Substitutions in a minibinder against a DUF2147 domain-containing protein

Target, a DUF2147 domain-containing protein from Rhodobacterales: MTRFAVISAIWMAAPGALQAEAILGTWLTGPDNKSQVAHMRIKRCGPAICGTVLRAFDKSGQPVTTPNVGKQVIWDVTPDGQGVYRGKVLLPLYKTVVDGMFDVSGDRLTLKGCLGPVCKSQSWTRVE

Starting binder: SEEEARAVAREAEELLAELKAQGKTEEARQLEAAMRTIGPGNPRLMKVLVLMLRPPRLPINESP

Predicted structure:
């Protein structure tokens, strides 16, 4: 009798992959109202997750230097289940912090930024 | 200043009319709720809310 419950134990070995957060990586933001986009690096920052603007591009795809390049504009991001994350987002134009909800599905991320009853959304795509 | 508060209140009312005319009922509801909740006492916060709603895109990486 060489039947094993080994197959069930093998599937349990995948928990290491479940420790990775889907939000981590570099994301191409949606265009802002000047048609500029940015690479947003999302990484671990101690027990939480944060985001920094790595570089920005104009509507022609040319690199631009902005005051936001190098700035951490996302912080205190934590998982909220089912590919959803929540944290703080700085809107640099208005020097105002909003509540952010990040809905990650594969190579797509939808950011919903809310200030009181007013919310707006932006879609991002994974760069790496 | 009182002039800033008045200007922001006017901007909010103009935007509300535009949203209703465009059939953007959810955005109009959000703005009405903000106008009731915040009122004239915090014109800076109200200005940010108007600025968030007027352009089509969230300015996550936008600078002056």

All structures and binding outcomes here are computed predictions, not measurements.

1. Q: Is the L49F variant predicted to bind the target less well than the starting design? A: Yes, less well. L49, in the binder's third helix, rests against target L115 and V118. With phenylalanine there, the binder cannot be placed reliably, so crowding by the rigid ring is only a guess. The starting design stays.

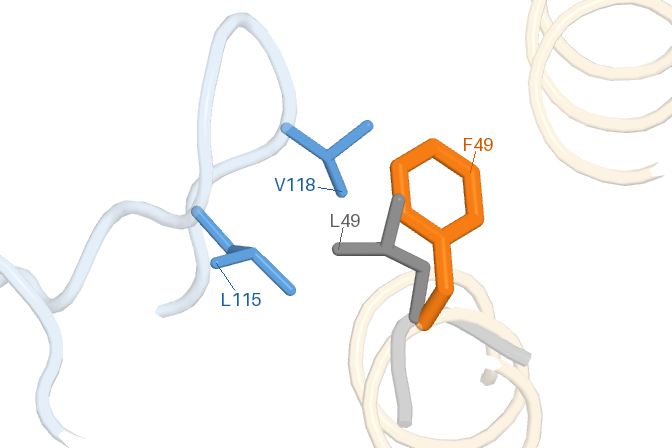
L49F beside target L115 and V118, with the old side chain gray, the new one orange and target residues blue. These views use one predicted model apiece and draw its polar contacts as dashes; the discussion ignores those that don't recur across predictions.

2. Q: If P56Y were made, would predicted binding suffer? A: Yes, it would suffer. P56, in the binder's C-terminal loop, only grazes target N33 and K120, and the variant's position on the target is uncertain. Proline restricts the backbone, so its value may lie in shaping the loop. P56 stays.

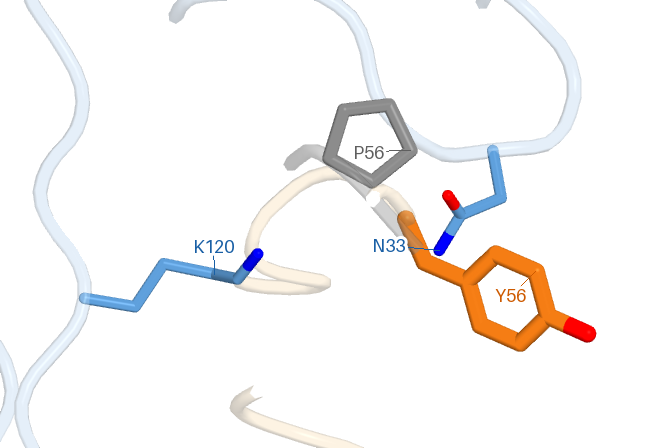
P56Y with target N33 and K120.

3. Q: Would the M52G/P55N/E62M/P64L variant be expected to bind less well than the best design so far? A: Yes, weaker binding is predicted. Binder M52 lies against target L115 and V118, and the backbones of M52 and P55 hydrogen-bond to target K120. Binder E62 and P64 tie the tail to target N33, K34 and L93. The variant has no dependable placement, and no single substitution can be blamed. None is kept.

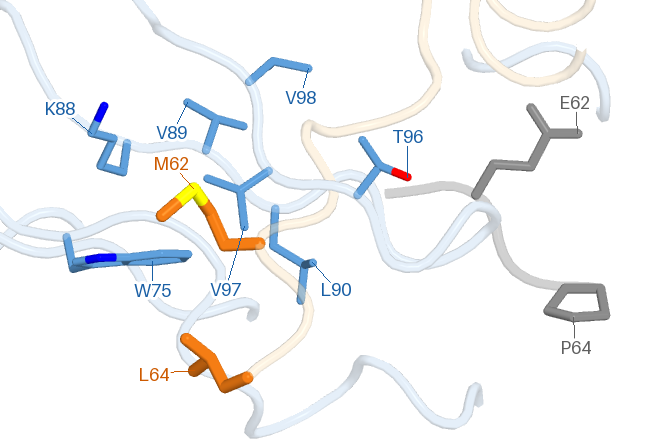
E62M and P64L, with the variant laid onto the earlier design's pose, near target W75, K88 to L90 and T96 to V98.

4. Q: Briefly: L49A and predicted binding? A: Improves it greatly. Alanine only brushes target L115 and V118, where leucine sits snugly, but contacts appear elsewhere. Binder E27 forms a salt bridge with target K120, binder L53 meets the same lysine, and binder R44 hydrogen-bonds to target T96. The backbone bonds from binder M52 and P55 to K120 are lost. Taken with step 1, this suggests that a small side chain lets the helix settle better. L49A is carried forward.

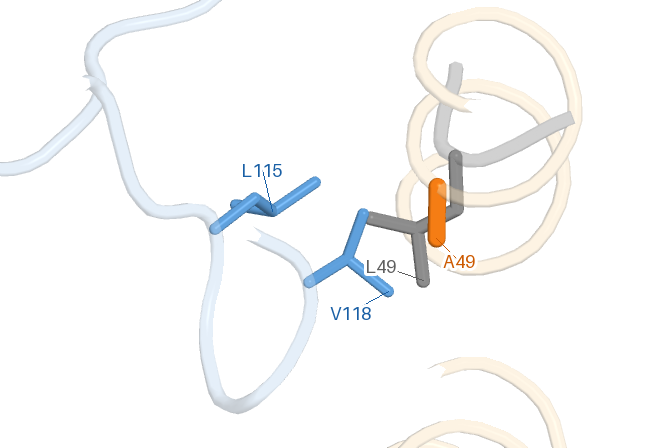
L49A with target L115 and V118.

5. Q: Is the L53F variant predicted to bind less well than the best design so far? A: Yes, far less well. L53, at the end of the binder's third helix, fits against target V118 and K120. The variant cannot be positioned with confidence, though one plausible reading is that the ring is too bulky for this spot. L53 stays.

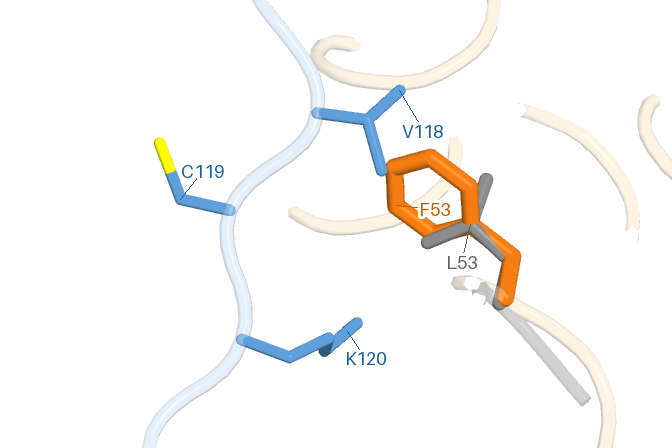
L53F, with the variant laid onto the earlier design's pose, beside target V118, C119 and K120.

6. Q: If L53W were made, would predicted binding suffer? A: Yes, severely. Tryptophan replaces the same leucine next to target V118 and K120, and again no trustworthy arrangement emerges. Both aromatic side chains are hydrophobic, so size and shape probably matter here as well as greasiness. Leucine is retained.

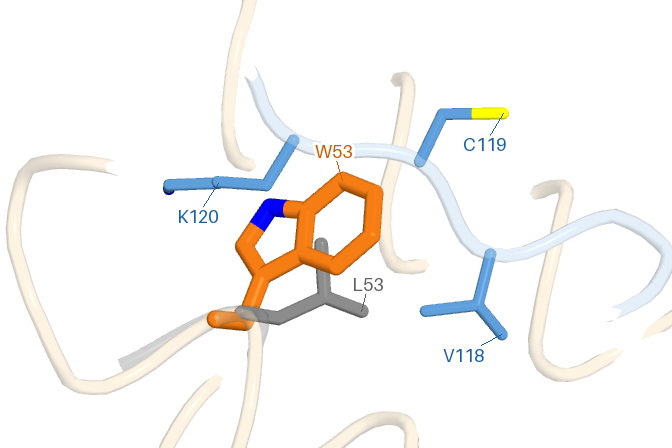
L53W with target V118, C119 and K120.

7. Q: Would the V48I variant be expected to bind less well than the best design so far? A: Yes, weaker binding is predicted. At this position in the binder's third helix, valine and isoleucine both contact target Y94, T96 and L115. The contacts do not explain the decline, although the extra carbon may strain a close fit. V48 stays.

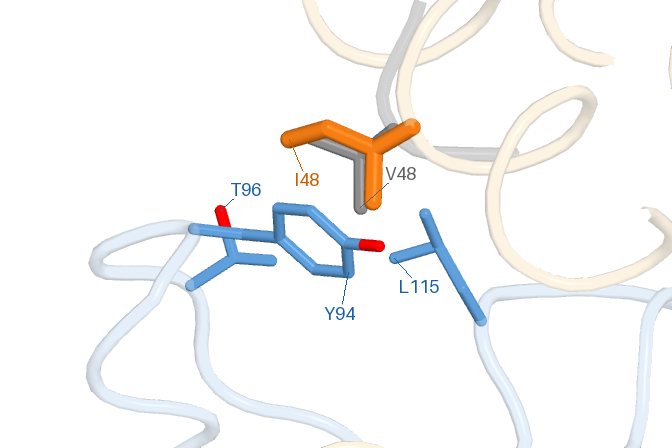
V48I with target Y94, T96 and L115.

8. Q: Briefly: L58F and predicted binding? A: Improves it. In the binder's loop, L58 touches L91, L111 and S121 on the target's strands. Phenylalanine keeps these contacts and the backbone hydrogen bond to target Q122, and also presses against target G113, K120 and Q122. The broad ring seems to fill this partly hydrophobic surface more fully. Binder M52 and P55 regain their backbone bonds to K120, while binder E27 loses its salt bridge. L58F is carried forward.

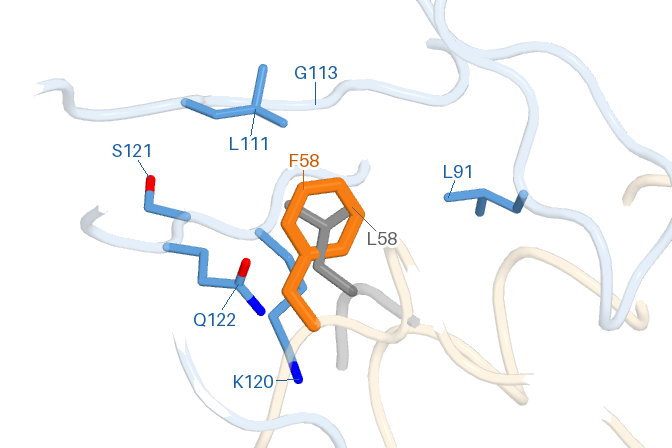
L58F with target L91, L111, G113, K120, S121 and Q122.

9. Q: Is the R57G variant predicted to bind less well than the best design so far? A: No, about as well. Binder loop residue R57 lies along target P31, D32 and N33, with hydrogen bonds to D32, N33 and S35. Glycine makes only glancing contact, while binder P59 gains target L93 and binder I60 trades target L111 for W124. These shifts may compensate, or the arginine's bonds may be worth little in competition with water. The substitution is not adopted at this step.

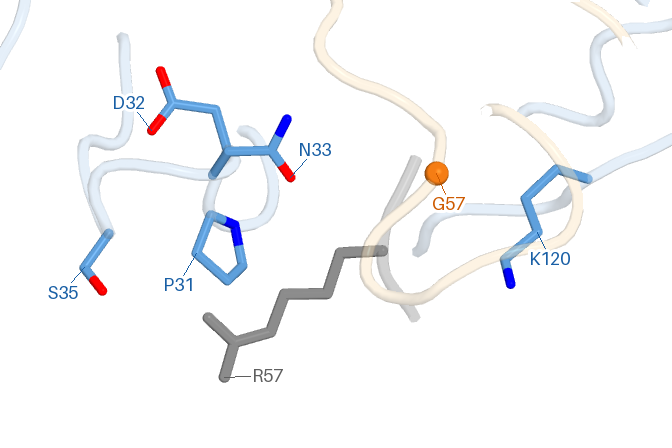
R57G with target P31, D32, N33, S35 and K120.

10. Q: If L53F were made now that the binder carries F58, would predicted binding suffer? A: Yes, severely. The ring touches target V118 as leucine does, but binder Q30 loses its contacts with target P117 and V118 and its hydrogen bond to the target's C119 backbone. A few new contacts elsewhere do not make up the loss. Bulk at position 53 may push the binder's second helix out of place, and the outcome agrees with steps 5 and 6. L53 stays.

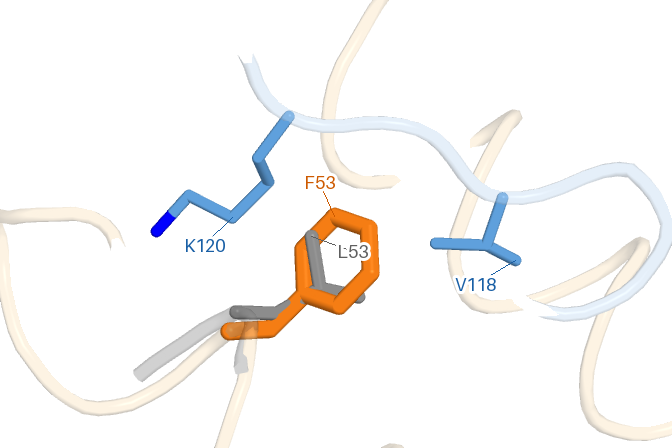
L53F with target V118 and K120.

11. Q: Would the E14R variant be expected to bind less well than the best design so far? A: No, comparable binding is predicted. Position 14, in the binder's first helix, makes no lasting contact with the target as either residue, which probably explains why reversing its charge matters little. Binder L45 loses touch with target L115 at no evident cost. The best design so far is unchanged.

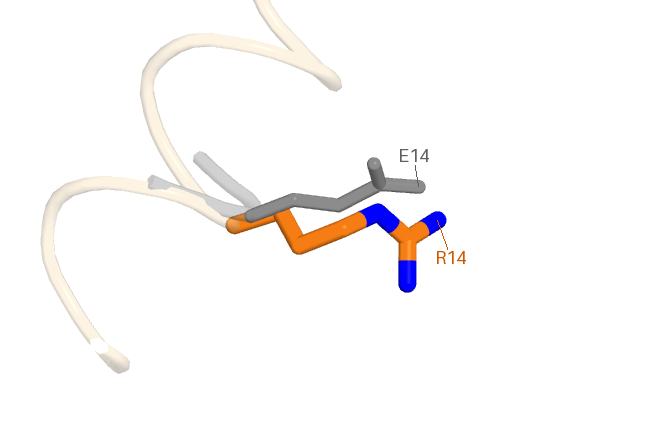
E14R, with no target residue close enough to be drawn.

12. Q: Briefly: Q30Y and predicted binding? A: Impairs it greatly. Q30, in the binder's second helix, sits against target P117 and V118 and hydrogen-bonds to the backbone of target C119. Tyrosine touches V118 and C119 without that bond, and binder A34 also parts from P117. Glutamine's flexible amide appears to meet the backbone in a way that a stiff ring cannot. Q30 stays.

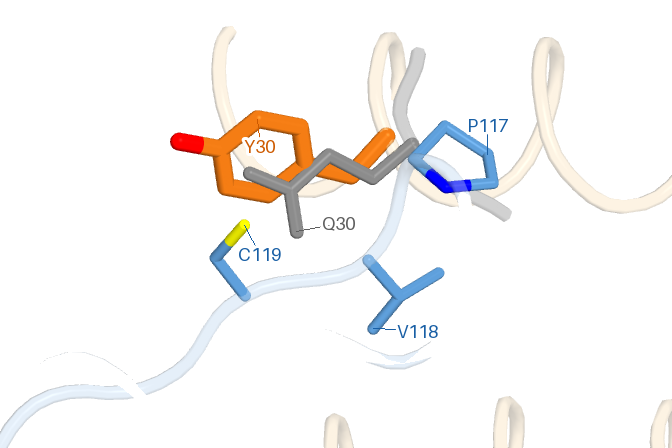
Q30Y with target P117, V118 and C119.

13. Q: Is the E14R/G41V/P55Q/R57G variant predicted to bind less well than the best design so far? A: No, it is predicted to bind better. Binder Q55 keeps proline's backbone bond to target K120 and adds contact and a hydrogen bond with target N33. Binder G57 sheds arginine's side-chain contacts but retains a backbone bond to N33. Binder positions 14 and 41 make no consistent target contact before or after. E14R and R57G are each about neutral alone, so the gain may come from P55Q, G41V or the combination. All four are carried forward.

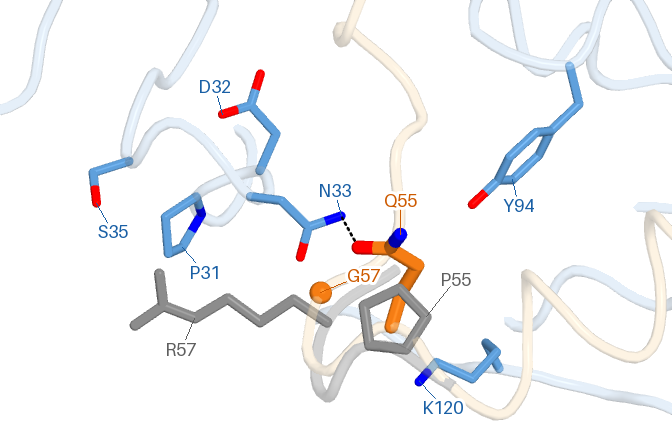
R57G and P55Q with target P31, D32, N33, S35, Y94 and K120.

14. Q: If Q30Y/A49F/P56L/F58V were made, would predicted binding suffer? A: Yes, severely. The binder loses the amide that bonds to target C119, gains bulk beside target V118, gives up a loop proline and shrinks the side chain covering target L91 and L111. Earlier steps make each change suspect, but the variant's placement is unreliable and their effects cannot be separated. None is kept.

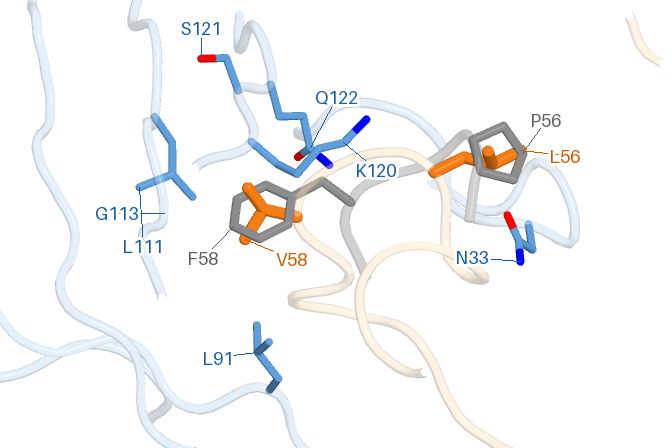
F58V and P56L with target N33, L91, L111, G113 and K120 to Q122.

15. Q: Would the N61L variant be expected to bind less well than the best design so far? A: No, comparable binding is predicted. In the binder's tail, N61 touches target A38 and bonds through its backbone to target N68. Leucine spreads over target D32, Q36, V37, A38 and V53, but the N68 bond disappears, as do those from binder F58 to target Q122 and binder E62 to the side chain of target N33. Wider contact and lost bonds may cancel. N61 stays.

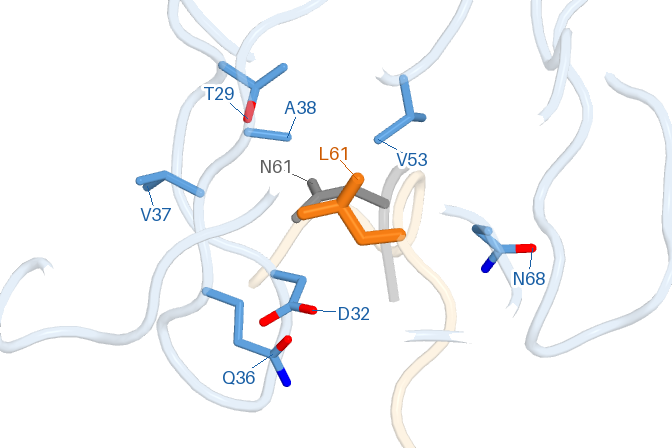
N61L with target T29, D32, Q36, V37, A38, V53 and N68.

16. Q: Briefly: A34L and predicted binding? A: Impairs it. A34, in the binder's second helix, rests on target P117. Leucine also reaches target V118, but binder M52 loses its contact there, and binder F58 loses its backbone bond to target Q122 as loop contacts rearrange. The larger side chain may displace a useful neighbor. A34 stays.

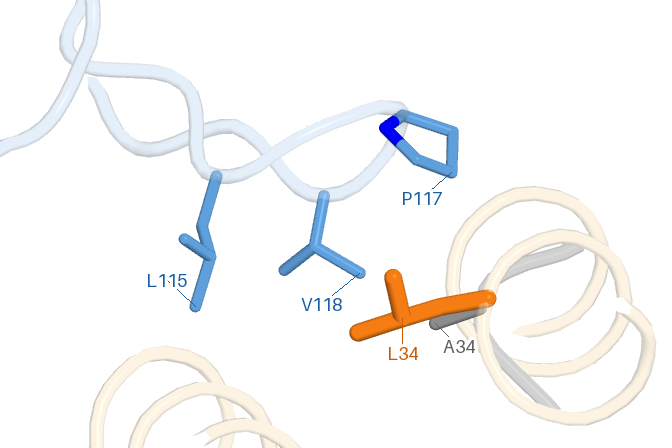
A34L with target L115, P117 and V118.

17. Q: Is the Q30V/A34E/G57P/E62R variant predicted to bind less well than the best design so far? A: Yes, far less well. The binder shifts on the target. Its V30 makes none of glutamine's contacts with target P117 to C119, and its R62 only skims target S121, abandoning glutamate's network around target N33, K34, N68 and L93. Binder E34 still touches P117, and binder P57 meets target D32 and N33. The lost hydrogen bonds are a likely cause, but no substitution is isolated. None is kept.

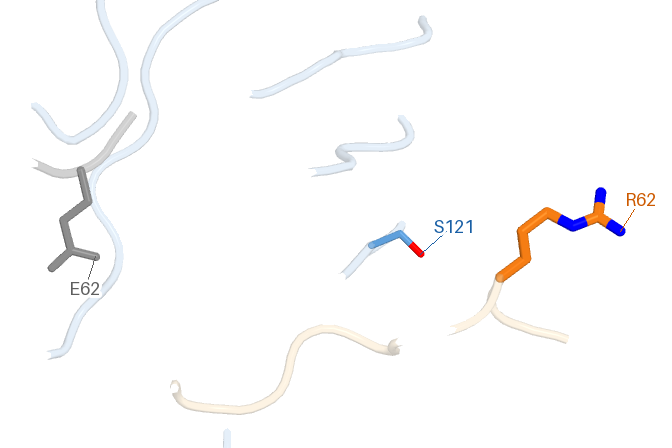
E62R, with the old binder laid onto the new pose, near target S121.

18. Q: If Q30W were made, would predicted binding suffer? A: Yes, severely. Tryptophan covers target P117, V118 and C119 but lacks glutamine's bond to the C119 backbone, and binder P64 loses its backbone bond to target K34. As with tyrosine, aromatic contact seems a poor replacement for a well-placed amide. Q30 stays.

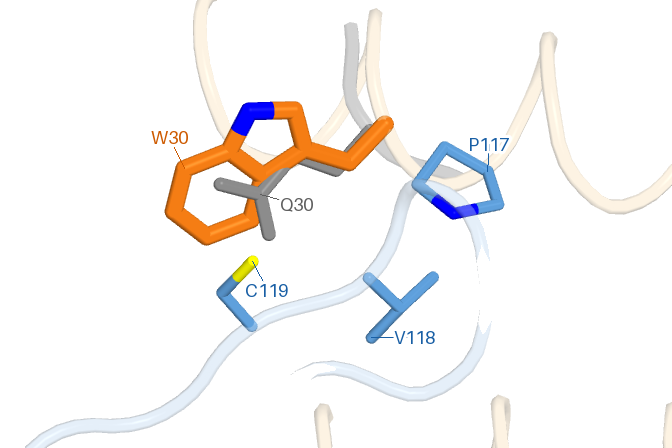
Q30W with target P117, V118 and C119.

The best design overall comes from step 13. It carries E14R/G41V/L49A/P55Q/R57G/L58F and is predicted to bind far better than the starting design, with a confidently modelled interface.

Final binder: SEEEARAVAREAERLLAELKAQGKTEEARQLEAAMRTIGPVNPRLMKVAVLMLRQPGFPINESP

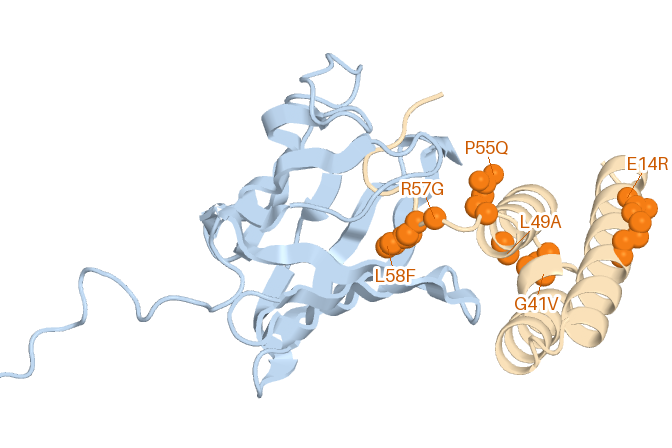
The whole final complex, with the target pale blue, the binder pale orange and side chains that differ from the start as orange spheres.

The predictions favor a binder whose second and third helices fit closely around target L115, P117 and V118. On the binder, that means glutamine at 30 to bond with the target's C119 backbone, alanine at 34 and 49, valine at 48 and leucine at 53. Binder M52 also lines this patch, though it is never changed alone.

In the binder's loop, they favor proline at 56 and phenylalanine at 58, whose ring lies against target L91 and L111. Binder Q55, G57, E62 and P64 supply hydrogen bonds around target N33 and K34, but none has a demonstrated individual benefit. Binder positions 14, 57 and 61 tolerate the single substitutions tried. The changes to avoid, by these predictions, are aromatic rings at 30, 49 and 53, extra bulk at 34 and 48, and tyrosine in place of P56.